# Designing a helical minibinder for a Treponema DUF1508 protein

An arginine extends from a β-strand of our target, a DUF1508 domain-containing protein from Treponema sp., with a second arginine two positions away. Around this positively charged pair lie strands and loops mixing hydrophobic and charged side chains. All structures and binding effects here come from calculation, not experiment.

Target sequence: MGKFVVSKAKTGVKFNLVAGNGEVVLTSQVYKTKATCKKGIASIQRIADSPVEDQTVAGYKAESKPKYELYLDKKKEYRFRLIARNGQIVGSGEGYKTRDACKNGIASIKKNADSQIVDETVEEKKAPAAKKVAKAPKAEKAAKPAKAAAPKAKACGRKCAKK

Starting minibinder, 79 residues: SEYLRRFVDRLYIDLQSDLIRIQRRLAQGRIRALRAATGKAERQRINDYYDAKEDEVADYLHRLQDLHPEMRRLVAAAA

Predicted structure:
Amino acid sequence: MGKFVVSKAKTGVKFNLVAGNGEVVLTSQVYKTKATCKKGIASIQRIADSPVEDQTVAGYKAESKPKYELYLDKKKEYRFRLIARNGQIVGSGEGYKTRDACKNGIASIKKNADSQIVDETVEEKKAPAAKKVAKAPKAEKAAKPAKAAAPKAKACGRKCAKK
Amino acid sequence: SEYLRRFVDRLYIDLQSDLIRIQRRLAQGRIRALRAATGKAERQRINDYYDAKEDEVADYLHRLQDLHPEMRRLVAAAA
Repeated sequence: MGKFVVSKAKTGVKFNLVAGNGEVVLTSQVYKTKATCKKGIASIQRIADSPVEDQTVAGYKAESKPKYELYLDKKKEYRFRLIARNGQIVGSGEGYKTRDACKNGIASIKKNADSQIVDETVEEKKAPAAKKVAKAPKAEKAAKPAKAAAPKAKACGRKCAKK
Repeated sequence: SEYLRRFVDRLYIDLQSDLIRIQRRLAQGRIRALRAATGKAERQRINDYYDAKEDEVADYLHRLQDLHPEMRRLVAAAA
């Protein structure tokens, strides 16, 4: 069985749904409090069986919220996100090469929705800088060719917002 | 104005999804790195590294979450 892993960020709390094989099936938004984060987990448990709106099919049928949105990202990978009744993202998954693989990711959420909560915010492990950076940076180095992914102008509506 | 509000909401959803994807990749990367690590000192260093990266992304997510209602207000005022 999988687990909901709750972790703290500098300005909030988030969770990841991790399947029994160690794969992260879904990652949440960042919540302001642990209580709200746990409500997000409860929301997934309640709405995990929501319909899938496959936006990759021409003329697709619009589904009412709550729903999964299955879509193609900029890299032409299939992705999903779980939209709550109020229109907010509860969490999203990874990019998949095929529509069926993406649907299997959604099925994994449904299978693991009743998983236990592991609260890592009470377990401290602050330590100095990373040592064998080669492994982690290696993965990030592979992402470096995505210079377009260094999109400091991404929120390019910045000029609009700055006013 | 209802059209512009929907546009802002969809843009917000798309941007939020991209940032959450980065957090997912960081979470998976941490799991892989910890699986390969030997000893508690190395695991602690790995956790510190990914904690810092996740903090950066969470800050962007927080800023985006704060910006969304401001954009909605601007669209409403402009209509």

The arginines are target R81 and R79. Helix 1 of the binder runs past them, forming salt bridges through D14 and D18, and continues over target T27 and V24. Helix 2 meets target K10, T11, K14 and V30. Each round makes replacements in the best design so far, called the baseline, and is compared with it.

## Round 1: S17T

S17T is predicted to diminish binding sharply. Binder S17 hydrogen-bonds to target R81 and, through a backbone contact, to target R79, whereas the threonine variant has no reliable placement. Threonine keeps the hydroxyl, so its extra methyl group may crowd a tight spot. Serine stays.

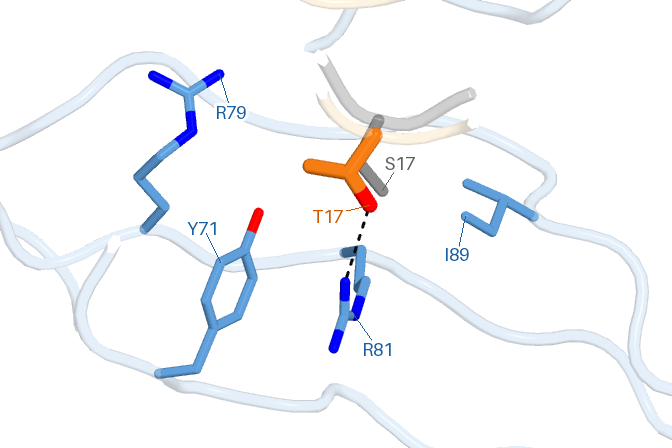
S17T beside target Y71, R79, R81 and I89, with the old side chain gray, the new one orange and target residues blue. Throughout, dashed lines are the polar contacts of just the one model drawn; only those that persist from model to model count as bonds in the text.

## Round 2: R21V and L26Q

With R21V and L26Q, the design ranks better. Binder R21 forms a salt bridge with target D73 but sits near the like charges of target K75 and R79. Valine gives up the bridge and still rests against R79, plausibly with less repulsion. Position 26 has no steady contact either way, though the two effects are not separated. Binder Q23 also trades its contact with target K14 for a hydrogen bond to the target S28 backbone. Both replacements enter the baseline.

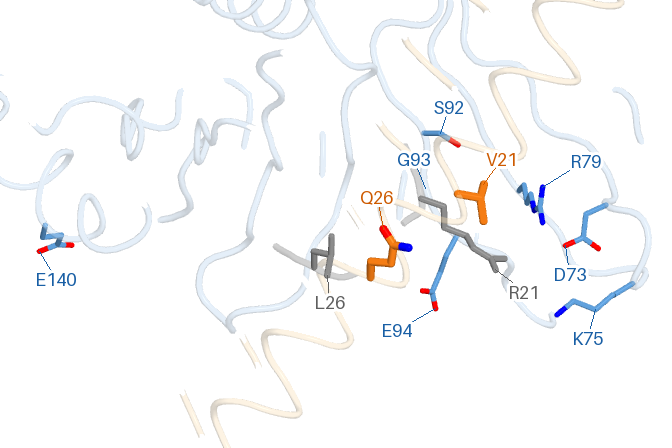
R21V and L26Q, with target residues including D73, K75, R79 and E94.

## Round 3: Q23E

Q23E underperforms in silico. The hydrogen bond from binder Q23 to the target S28 backbone disappears, the glutamate lies against target K14 and T27, and the pose shifts. Glutamate cannot donate a hydrogen bond as glutamine can, and it forms no compensating salt bridge with K14, which may explain the loss. Glutamine is retained.

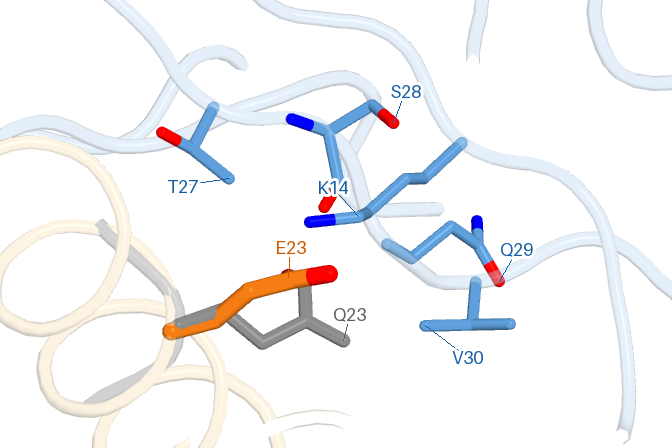
Q23E among target K14, T27, S28, Q29 and V30.

## Round 4: I20A and D55T

Together, I20A and D55T are predicted to be severely damaging. In the baseline, binder I20 nestles against target T27, S28, Q29 and S92, while binder D55 touches target K10 and hydrogen-bonds to its backbone. The variant cannot be positioned with confidence. Alanine probably leaves a gap and threonine may miss the hydrogen bond, so either could be responsible. Neither is kept.

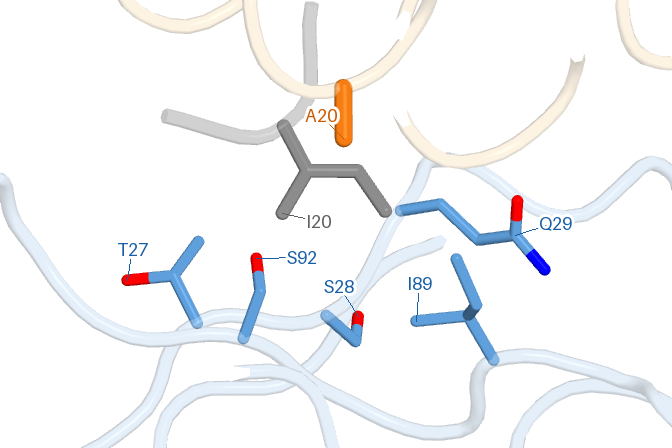
I20A with target T27, S28, Q29, I89 and S92.

## Round 5: S17D, I20M and Q65E

The combination of S17D, I20M and Q65E ranks far worse, and no dependable complex emerges. Each alters an existing contact: binder S17 with target R81, binder I20 with the patch around target T27, and binder Q65 with target Q29 and the V30 backbone. Aspartate beside arginines looks attractive on paper, but it is bulkier than serine and may not fit. The cause remains unresolved, and the baseline stands.

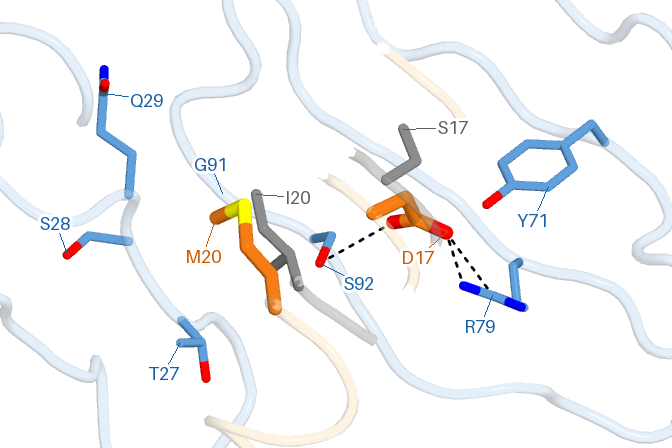
I20M and S17D near target T27, S28, Q29, Y71, R79 and S92.

## Round 6: Q26L, Q44K and H62L

Q26L, Q44K and H62L are predicted to be tolerated, with about the same ranking. Binder positions 26 and 44 stay clear of the target. Leucine 62 keeps histidine's contacts with target T11 and K32 and adds target V30, while a few helix 1 contacts are lost. Restoring L26 at no net cost hints that R21V mattered more in round 2. None of these is adopted.

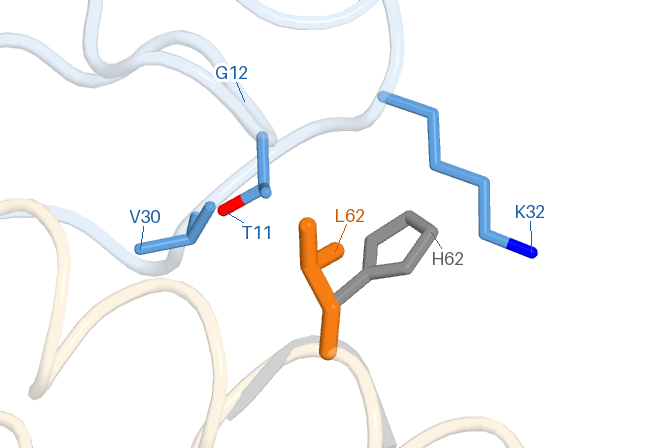
H62L beside target T11, G12, V30 and K32.

## Round 7: Q23K

A steep drop in binding is predicted for Q23K. Where binder Q23 hydrogen-bonds to the target S28 backbone, the lysine variant yields no trustworthy arrangement. Repulsion from nearby target K14 is a reasonable guess. Since glutamate also fares poorly, this position seems to disfavor either charge. Q23 remains.

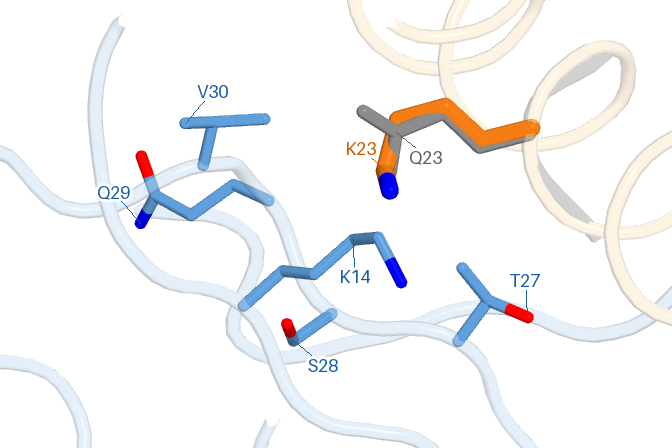
Q23K with target K14, T27, S28, Q29 and V30.

## Round 8: D14G, R32K and D59N

D14G, R32K and D59N underperform by a wide margin in silico. Binder D14 forms a salt bridge with target R81, which glycine only grazes, and the bridge from binder D18 to target R79 goes too. Positions 32 and 59 lose just marginal contacts with target E23 and T11, respectively. D14G is the likeliest culprit, especially as glycine also destabilizes helices, but it is not tested alone. All three are dropped.

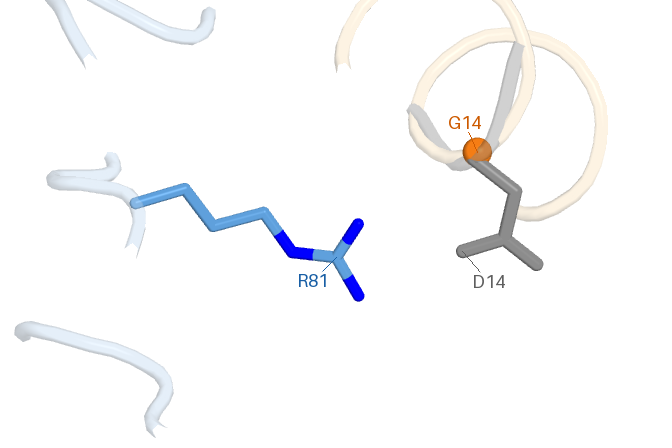
D14G opposite target R81.

## Round 9: D51F, A58W and D66S

Introducing D51F, A58W and D66S is predicted to be very damaging, leaving the binder's placement uncertain. In the baseline, binder D51 has no steady partner, A58 sits against target V30, and D66 forms a salt bridge with target K32. Tryptophan may be too large for alanine's space, and serine cannot supply the lost charge. These effects cannot be separated, and the baseline is unchanged.

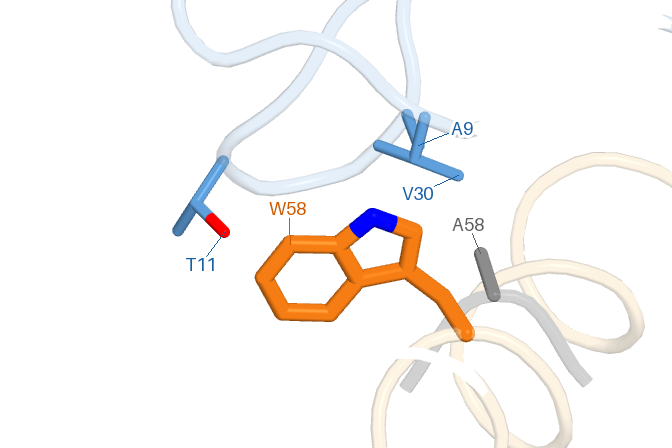
A58W near target A9, T11 and V30.

## Round 10: R30D, K40W and D59F

The design carrying R30D, K40W and D59F ranks worse. Binder D30 gains a salt bridge with target K10, where arginine had no steady contact, and neither new aromatic residue engages the target. The pose shifts, separating binder I13, D18 and I20 from target I89, R79 and T27, respectively. The new bridge apparently fails to offset these losses, and the set is discarded.

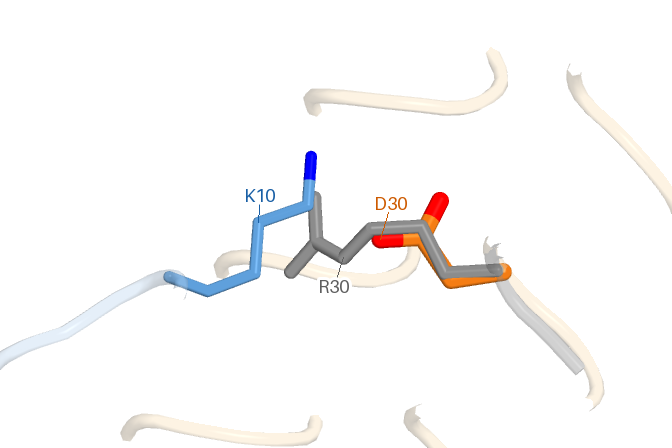
R30D and target K10, with the old binder overlaid on the new pose.

## Round 11: I20K

I20K is predicted to diminish binding greatly. Binder I20 covers target T27, S28, Q29 and S92, but with lysine no convincing bound pose is found. This lone replacement suggests that the patch suits a hydrophobic side chain and poorly accommodates a charge that must shed its surrounding water. Isoleucine stays.

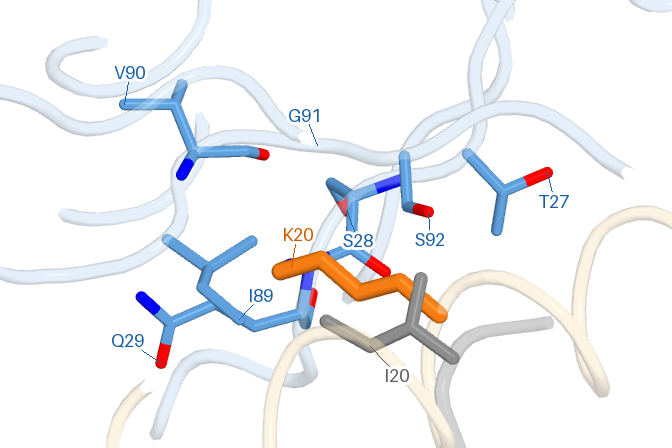
I20K overlaid on the earlier design's pose, near target T27, S28, Q29, I89 and S92.

## Round 12: A58N and L61F

Paired, A58N and L61F rank worse. Both binder positions keep their contact with target V30, while asparagine adds a hydrogen bond to target T11 and phenylalanine reaches target Q29. These contacts do not explain the decline, a reminder that a larger interface need not be a better one. Neither replacement is carried forward.

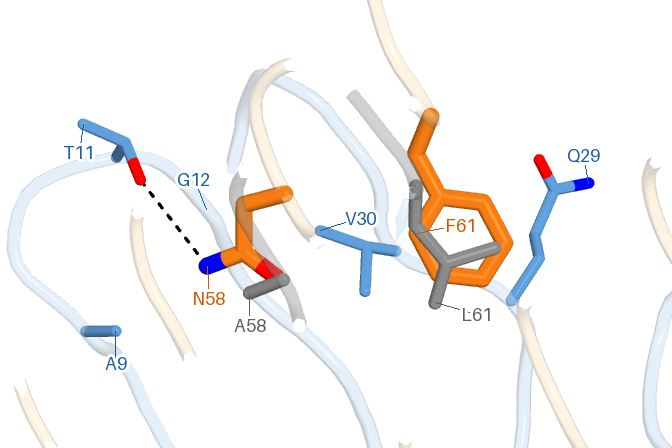
A58N and L61F beside target A9, T11, G12, Q29 and V30.

## Round 13: Q23L, K40R and A58R

Q23L, K40R and A58R fall far behind the baseline in silico, with no credible docking. Leucine cannot make binder Q23's hydrogen bond to the target S28 backbone, and arginine puts a long, charged side chain where binder A58 meets target V30. Binder K40 has no steady contact to lose. Crowding at 58 would fit rounds 9 and 12, but leucine may share the blame. The baseline holds.

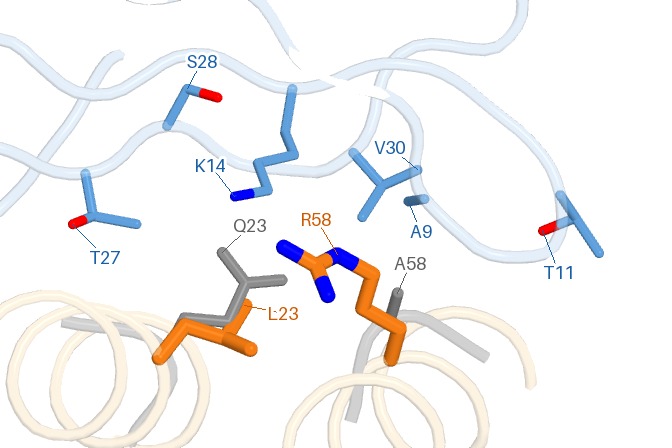
A58R and Q23L with target A9, T11, K14, T27, S28 and V30.

## Round 14: Q23M

Q23M is predicted to boost binding. Binder position 23 gives up the hydrogen bond to target S28 and instead lies against target K14, T27 and V30. The pose shifts, and binder A58 leaves target V30. Methionine is uncharged, unlike glutamate and lysine, and more flexible than branched leucine, so it probably molds better to this surface. M23 joins the baseline.

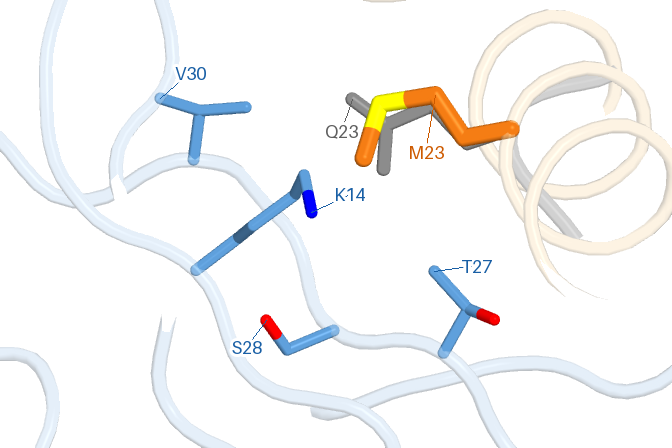
Q23M against target K14, T27, S28 and V30.

## Round 15: V21Y and E56A

V21Y with E56A ranks far worse. Binder V21 touches target R79 and E94, whereas tyrosine keeps R79 and hydrogen-bonds to target E77. Position 56 has no steady contact before or after. In the shifted pose, binder I20 loses target S28 and S92, although contacts appear elsewhere, including binder I13 with target I83. The size of the decline is not clearly explained, and both replacements are set aside.

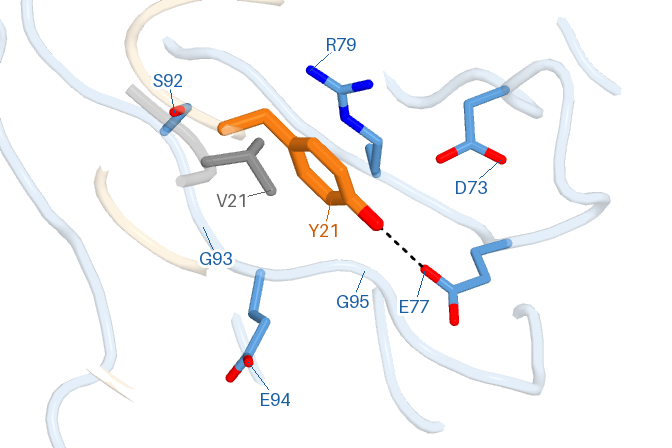
V21Y with target residues including D73, E77, R79, S92 and E94.

## Round 16: V21Y, R32D and P69A

V21Y, R32D and P69A outperform the baseline in silico. Binder Y21 again hydrogen-bonds to target E77, this time touching both target R79 and E94. The pose shifts, and binder R25 loses its salt bridge with E94. Positions 32 and 69 have no steady target contacts, but might act through overall charge or helix shape. Because V21Y also appears in round 15, the accompanying replacements evidently matter, and tyrosine cannot take sole credit. All three enter the baseline.

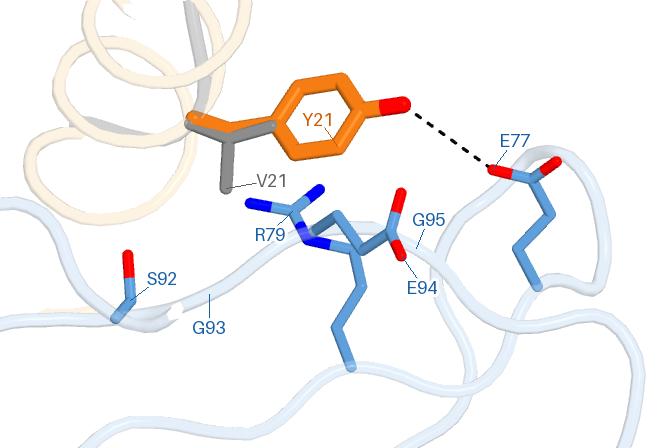
V21Y beside target E77, R79, S92, G93, E94 and G95.

## Round 17: Q16Y and D51E

Q16Y and D51E are predicted to be strongly damaging. Tyrosine preserves binder Q16's contact with target I89, reaches target Q29 and hydrogen-bonds to the target V30 backbone. Position 51 remains out of contact. Binder I20 loses target S28, but the contacts otherwise offer little explanation for so large a fall. Neither replacement is kept.

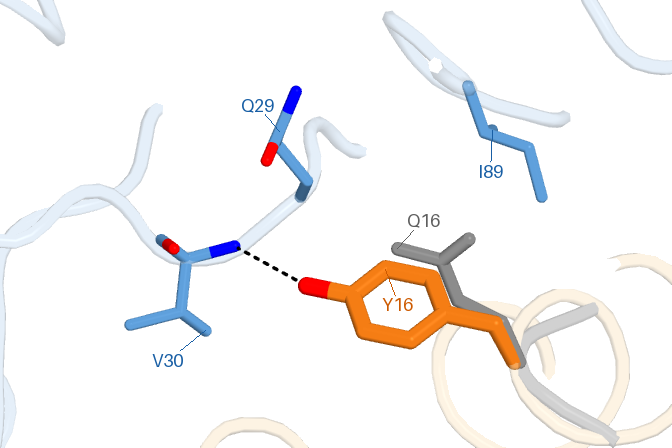
Q16Y near target Q29, V30 and I89, with the old binder overlaid on the new pose.

## What the target wants

The best design comes from round 16. It carries R21Y, Q23M, L26Q, R32D and P69A relative to the start, ranks far better, and has a confidently predicted interface.

Final sequence: SEYLRRFVDRLYIDLQSDLIYIMRRQAQGRIDALRAATGKAERQRINDYYDAKEDEVADYLHRLQDLHAEMRRLVAAAA

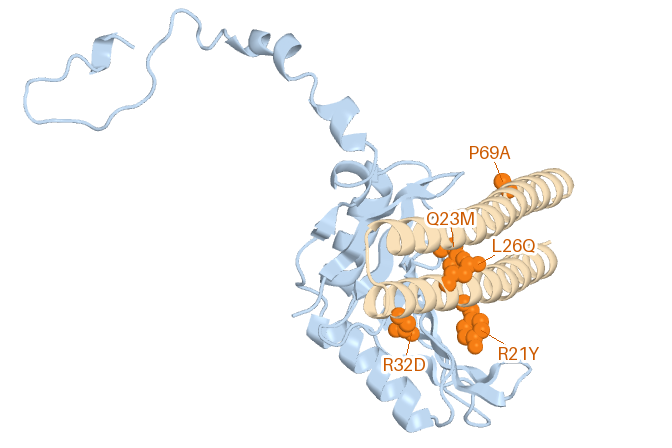
The final complex, with the target pale blue, the binder pale orange and side chains that differ from the start as orange spheres.

Along helix 1, the predictions favor acidic residues at 14 and 18 facing target R81 and R79, with a small serine at 17 between them. They favor isoleucine at 20 over the target T27 patch and flexible, uncharged methionine at 23 against target K14, T27 and V30. Position 21 appears to suit an uncharged side chain beside target R79, either valine or, in the right context, tyrosine.

Other contacts persist without being tested individually. Binder R10 pairs with target E69, I13 covers target I89, R24 pairs with target E94, Q28 hydrogen-bonds to the target G22 and V24 backbone, and I31 meets target V18. On helix 2, E54 pairs with target K14 and D55 holds the target K10 backbone.

The clearest things to avoid, according to the predictions, are threonine at 17, lysine at 20 and either charge at 23. Combined replacements also caution against removing the acid at 14 or enlarging 16 or 58, even when a bigger side chain brings new contacts.